# Nanobody substitutions against a Clavibacter BON domain-containing protein

The target was a BON domain-containing protein from Clavibacter.

Target sequence: MTLTGAVEWQYERAAARCAIAGLTGVSAVVNDITLNQRLASTQTAGHIRAALIRNATIDAAHVHVTTAGTTVTLAGRVRSHAERQQAESTAWASPHVERVLNDIVVGR

Starting nanobody: QVQLQESGGGLVQPGGSLRLSCAASGTSFRLLNVGWYRQAPGKERELVASIFDSGETDYAESVEGRFTISRDNVKNTLYLQMNSLKPEDTAMYYCRDFDRDSWGQGTQVTVSS

Predicted starting complex, target first:
């Protein structure tokens, strides 16, 4: 089964896959849903980093956020895979992001 | 457009050392938030080491203690010193500028006896 269309947010695209994957008779899901076009902002990296710092479940001291257009790169180090996932979700919450490259290392 | 150019790769025996270099051409921007990646045949590209504008560095667990990333701000050049090389370090090595999402073309490192 192939999903197509356009949504505003990454979580909507992910939720569509999850909703279909559980249906009886569905053996495979191809998710070709795209995000609506976004405009770049020079303040995107700063806003994402501020959001990471406000999140008590993430130790953001060693997380680095950089942007090139609408692409965000997350790099540095966190202590758990859960924190790595939360950092990625925070970047996807920005209305100026179309792509997230998550290069965070999980370690001590 | 910015072009990054890696150099310093080659064939080396296990336990040997290499120093990779990455230079920017075509503009007068500074390499600030940058990293080294590698890709072995049949594997996904992975981050090996990164250095940030603050001077903070991070390393993949597989290379920590053996590899050292550094930056010469005068020459605007990124380096990767690779010591105690192992056959599993064999890969194409790429530098990347995080601020511009720019990649070099790569330099081959081959570790074999």

All structures and outcomes described here were computed, and none was checked by experiment.

## D99L

After D99L in CDR3, the binder likely bound more loosely, so the starting sequence remained the working design. The aspartate had only grazed target T66, T67 and A68. The leucine variant could not be placed reliably on the target, and those faint contacts did not explain the loss.

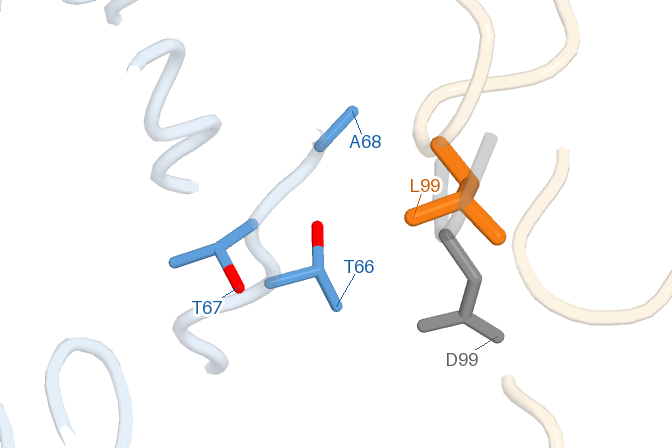
D99L beside target T66, T67 and A68, with the old side chain gray, the new one orange and target residues blue. The close-ups each come from a single predicted structure, whose polar contacts are dashed; only those that persist from model to model count as bonds in the text.

## E56Y

Introducing E56Y in CDR2 brought a predicted decline in binding. The glutamate had hydrogen-bonded to target H62 and H64 while resting against H62. The variant had no dependable pose, perhaps because a bulky phenol could not engage both histidines as the carboxylate had.

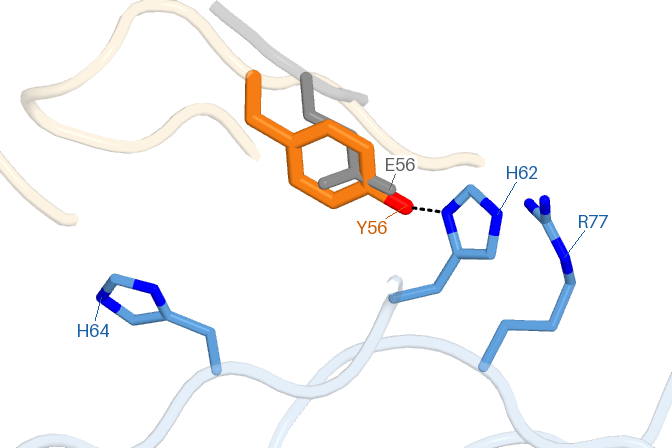
E56Y with target H62, H64 and R77.

## D99H

The D99H variant looked, in prediction, like a better binder and became the working design. Where aspartate had skimmed the target strand, histidine packed against target T66, suggesting that its flat, polar ring fitted this spot. The gain came despite the loss of a backbone hydrogen bond between binder Y59 and target R77.

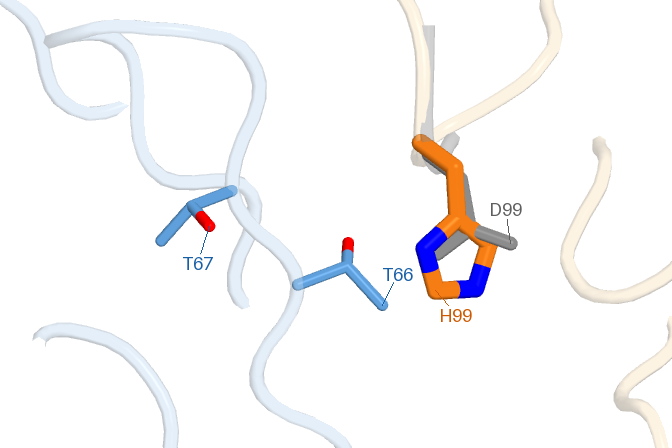
D99H with target T66 and T67.

## F98V

F98V in CDR3 likely made a far poorer binder than the working design. The phenylalanine had lain across target T66, T73 and A75, with a backbone hydrogen bond to T66. Valine gave no reliable complex, and its short, branched side chain probably could not span that patch.

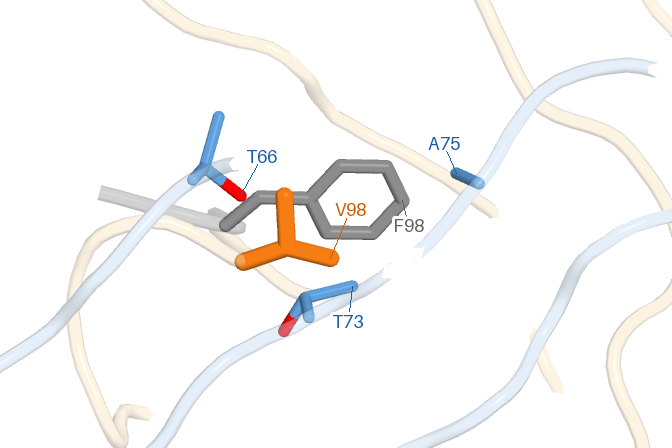
F98V overlaid on the earlier pose, with target T66, T73 and A75.

## D101W

With D101W in CDR3, predicted binding fell sharply. The aspartate had formed a salt bridge with target R99. Tryptophan removed the charge and added a large ring, and either change could have contributed to the variant's uncertain placement.

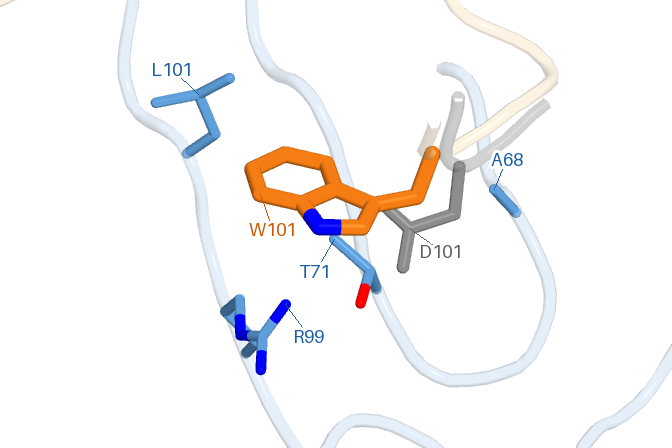
D101W with target A68, T71, R99 and L101.

## R96N and D101Y

The R96N and D101Y variant was likely to bind much less avidly than the working design. These CDR3 substitutions removed the arginine that hydrogen-bonded to target T73 and the aspartate that paired with target R99. No trustworthy pose emerged, and the cost could not be divided between them.

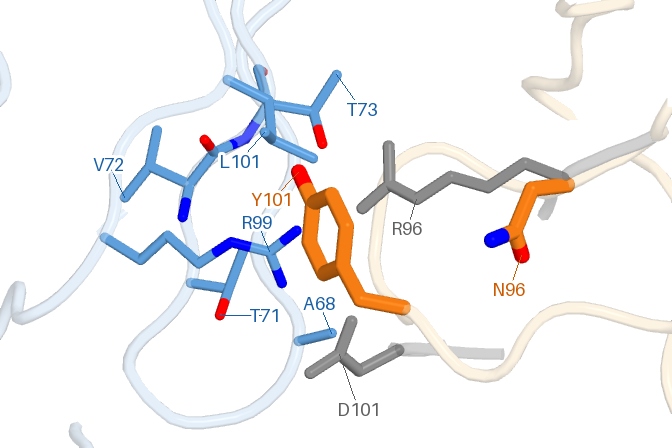
R96N and D101Y overlaid on the earlier pose, near target T71, T73 and R99.

## F98D

After F98D, the binder likely bound far more loosely, and its position on the target was unresolved. A short, charged side chain replaced the ring that had covered target T66, T73 and A75. Their methyl groups would presumably offer a carboxylate little in return for shedding its water.

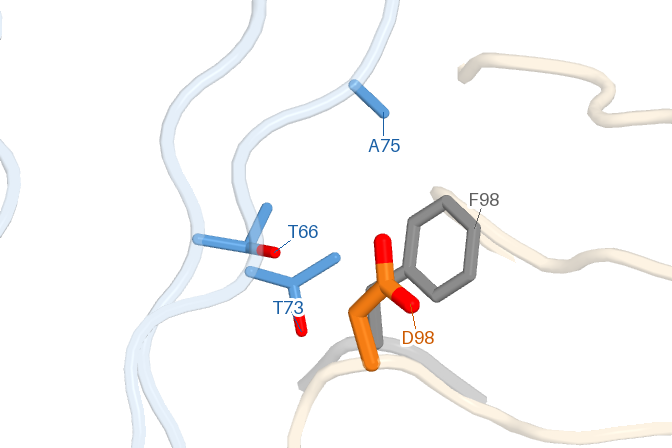
F98D overlaid on the earlier pose, with target T66, T73 and A75.

## F52H and D58N

Introducing F52H and D58N in CDR2 produced a steep decline in predicted binding, with no convincing pose. Binder F52 had rested on target H64, A75 and G76, while binder D58 had met G76 and formed a salt bridge with target R77. The smaller, more polar ring, the acid-to-amide change or both may have been responsible.

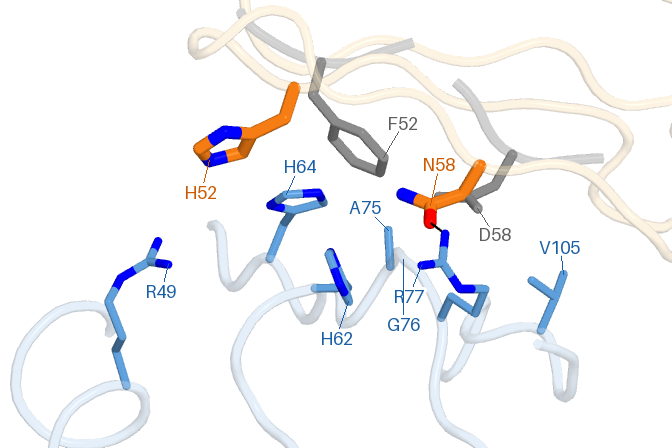
F52H and D58N near target H64, A75, G76 and R77.

## D101Q

The D101Q variant was modelled as a much worse binder than the working design and had no well-defined placement. Glutamine could still make hydrogen bonds, but could not replace the salt bridge to target R99. This pointed to lost charge, beyond aromatic bulk alone, as a problem at binder position 101.

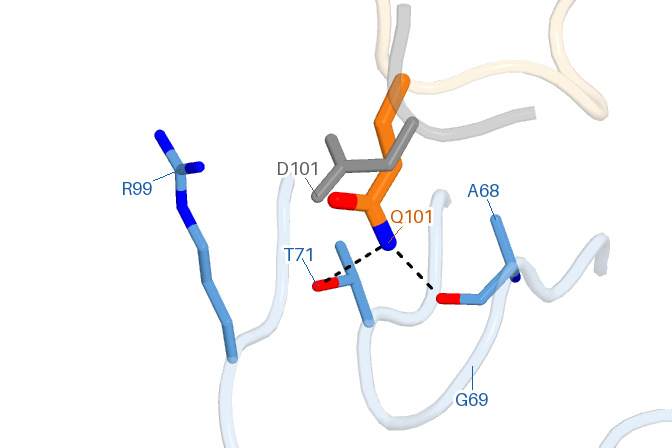
D101Q with target A68, G69, T71 and R99.

## H99S

H99S likely made a poorer binder than the working design. Histidine's packing against target T66 gave way to glancing contact with T66, T67 and A68, much as with the original aspartate. Serine seemed too small, although the leucine result suggested that size alone was insufficient.

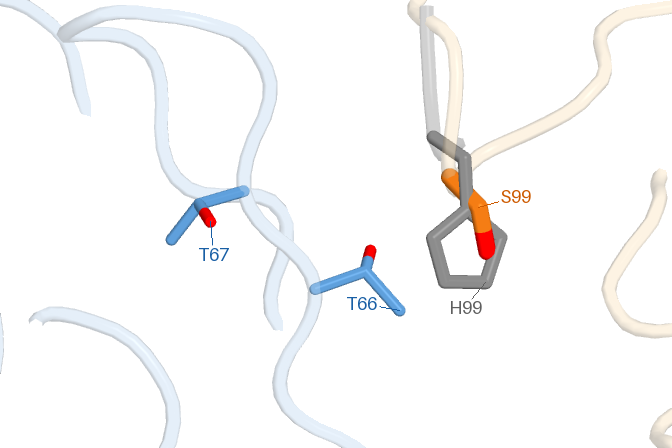
H99S with target T66 and T67.

## F98M

With F98M, predicted binding went up, and the substitution joined D99H in the working design. Methionine kept the packing against target T66, T73 and A75 but lacked the backbone hydrogen bond to T66. Meanwhile binder N33, in CDR1, switched from packing against T66 to hydrogen-bonding with it. A long, flexible, nonpolar side chain apparently covered this patch in a way that valine and aspartate could not, so an aromatic ring was not required.

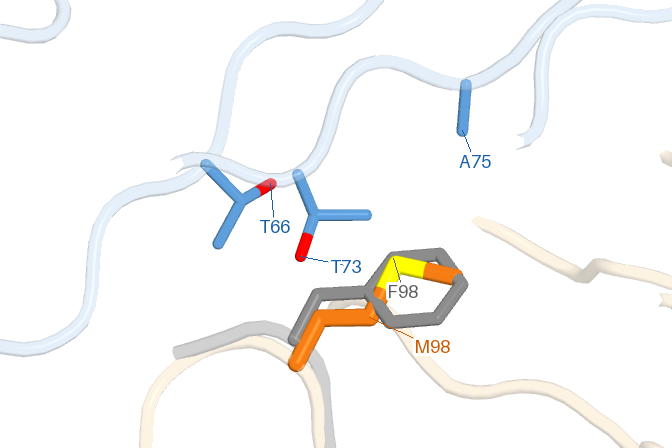
F98M with target T66, T73 and A75.

## R100K and D101T

The R100K and D101T variant was expected to bind far less avidly than the working design. At CDR3 position 100, lysine brushed target A68 just as arginine had. Threonine at 101 traded the salt bridge with target R99 for packing against A68, and binder R96 lost a salt bridge to target D103. The missing charge pairs were the likeliest cause, though neither substitution was tested alone.

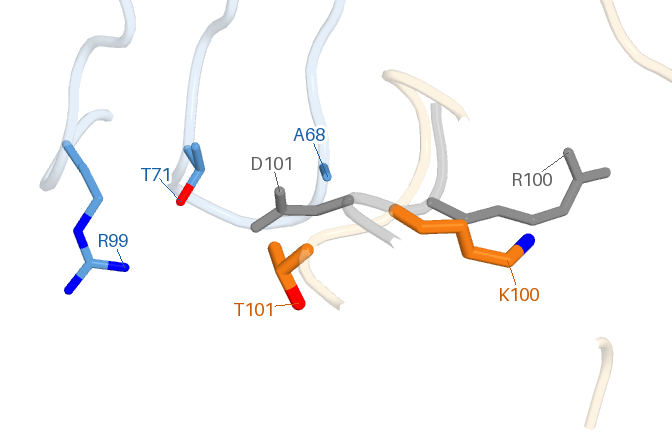
R100K and D101T with target A68, T71 and R99.

## T57A

After T57A in CDR2, the binder likely bound much more loosely and could not be positioned with confidence. The threonine had made only marginal contact with target R77, too little to explain the result. It may have helped hold CDR2 in shape.

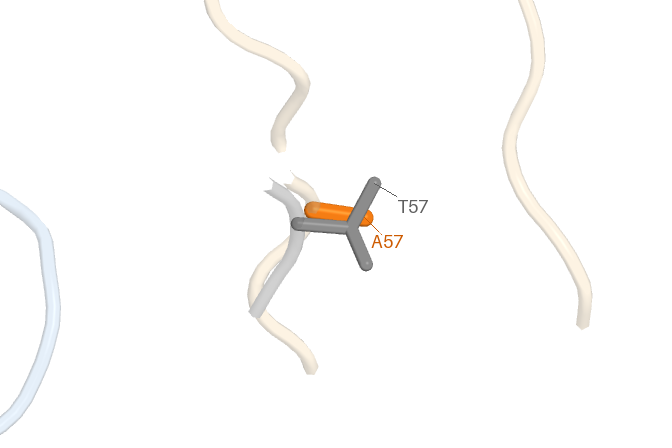
T57A overlaid on the earlier pose, with no target residue near enough to draw.

## D101S

Introducing D101S led to a large predicted loss of binding and left the complex uncertain. Serine was small and polar but could not form the salt bridge to target R99. Since crowding was improbable here, the case for needing aspartate's charge grew stronger.

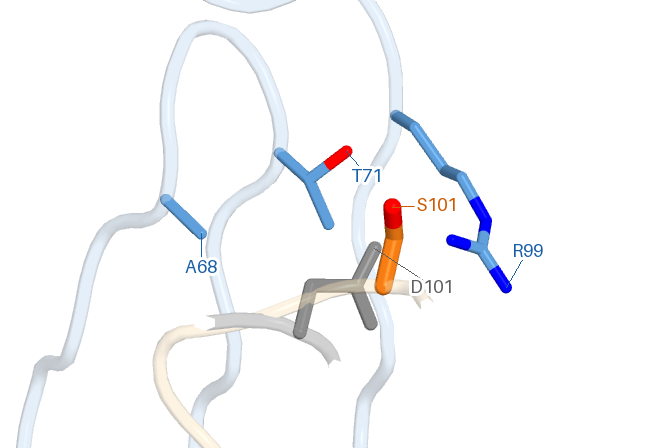
D101S overlaid on the earlier pose, with target A68, T71 and R99.

## V34A and D58S

The V34A and D58S variant looked like a better binder in the predictions, and both substitutions entered the working design. Position 34, in CDR1, made no lasting target contact with either side chain. In CDR2, serine stayed against target G76 but gave up aspartate's contact with target V105 and its salt bridge with R77. Binder M98 also lost its packing against target A75. These losses did not explain the gain, and neither substitution could be credited separately.

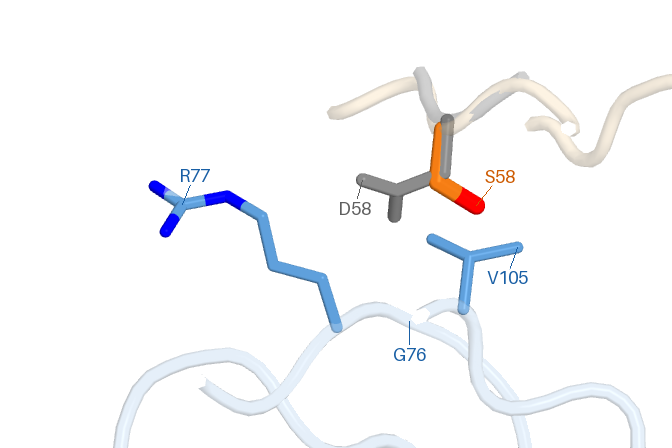
D58S with target G76, R77 and V105.

## S58L and Y59L

S58L and Y59L in CDR2 likely made a far poorer binder than the working design. Leucine at 58 kept the contact with target G76 and also reached R77, while leucine at 59 lost tyrosine's light touch on target V105. Bulk at 58 may have been unwelcome, or the tyrosine may have supported the nanobody's own structure.

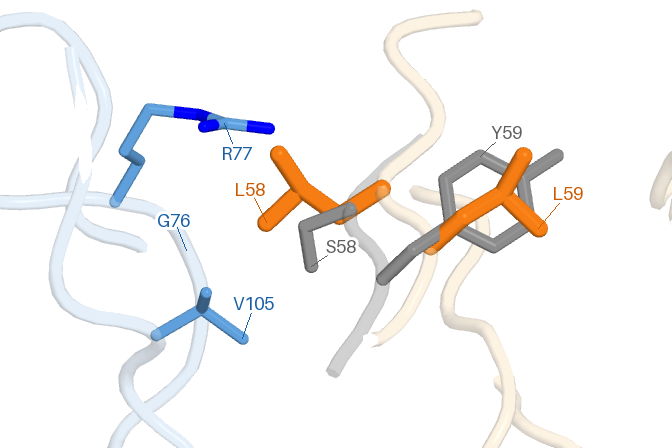
S58L and Y59L with target G76, R77 and V105.

## S58M and D101E

With S58M and D101E, computed binding dropped steeply. Methionine sat against target G76 as serine had, and binder M98 regained contact with target A75. Glutamate kept the negative charge, but hydrogen-bonded to and packed against target T71 instead of pairing with R99. This suggested that length mattered alongside charge at 101, although S58M may have shared the cost.

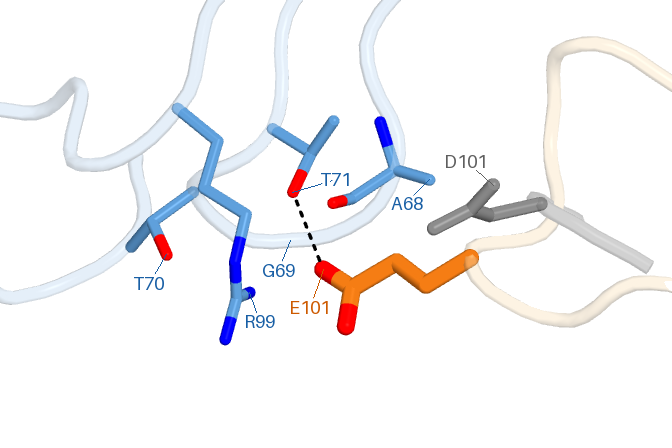
D101E with target A68, G69, T70, T71 and R99.

## M98F and H99D

The M98F and H99D variant, which restored the starting CDR3, was likely to bind much less avidly than the working design. Phenylalanine covered target T66 and T73 as methionine had, but aspartate lost histidine's packing against T66. Binder N33 also reverted from hydrogen-bonding with T66 to simply lying against it. The result agreed with the separate gains from D99H and F98M.

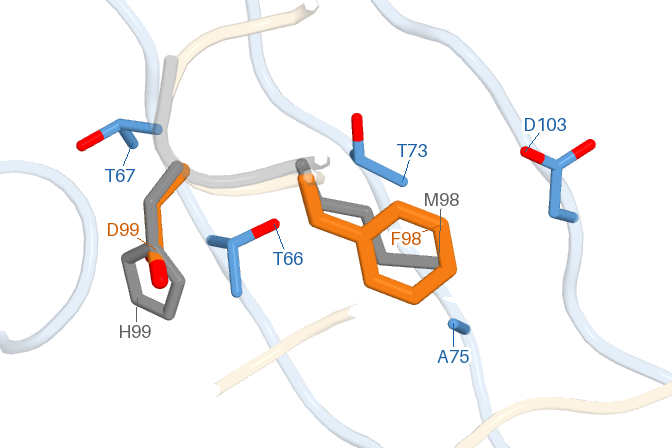
M98F and H99D near target T66, T67, T73 and A75.

## V34A, D58S, F98M and D99H together

The best design carried these four substitutions and was predicted to bind far better than the starting nanobody, with a confidently modelled interface.

Final nanobody: QVQLQESGGGLVQPGGSLRLSCAASGTSFRLLNAGWYRQAPGKERELVASIFDSGETSYAESVEGRFTISRDNVKNTLYLQMNSLKPEDTAMYYCRDMHRDSWGQGTQVTVSS

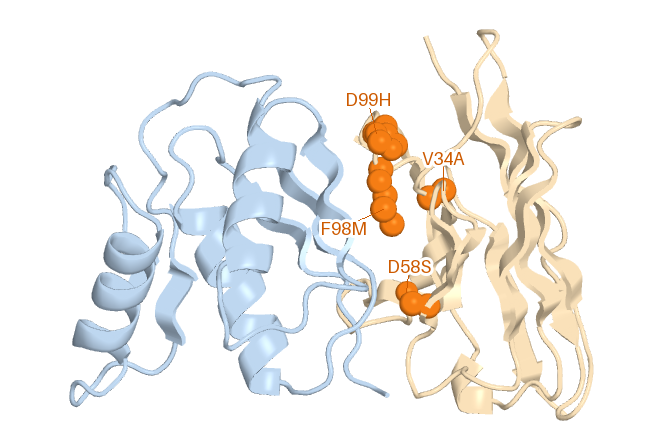
The final complex, with the target pale blue, the binder pale orange and side chains that differ from the start as orange spheres.

## What this target wanted from a binder

The predictions favored a CDR3 fitted closely around target T66 and T73. Binder position 98 called for a long nonpolar side chain, preferably methionine, and histidine was the best residue tried at 99. Binder N33 and R96 supplied hydrogen bonds to T66 and T73, respectively. At binder position 101, the predictions consistently favored aspartate paired with target R99.

In CDR2, the favored design kept E56 bonded to target H62 and H64, and the aromatic F52 over target H64, A75 and G76. A small serine at binder position 58 sufficed against G76, though it was assessed only alongside V34A. Binder framework residues Y37 and L47 met target D103, the tyrosine with a hydrogen bond, but neither was varied.

The predictions argued against valine or aspartate at binder position 98, leucine, serine or aspartate at 99, tyrosine at 56, and replacing D101. They also disfavored trimming binder T57 to alanine, despite its scant target contact. Larger residues at 58 and changes to F52, Y59, R96 or R100 fared badly too, but were tried only in pairs, so their individual costs remained unknown.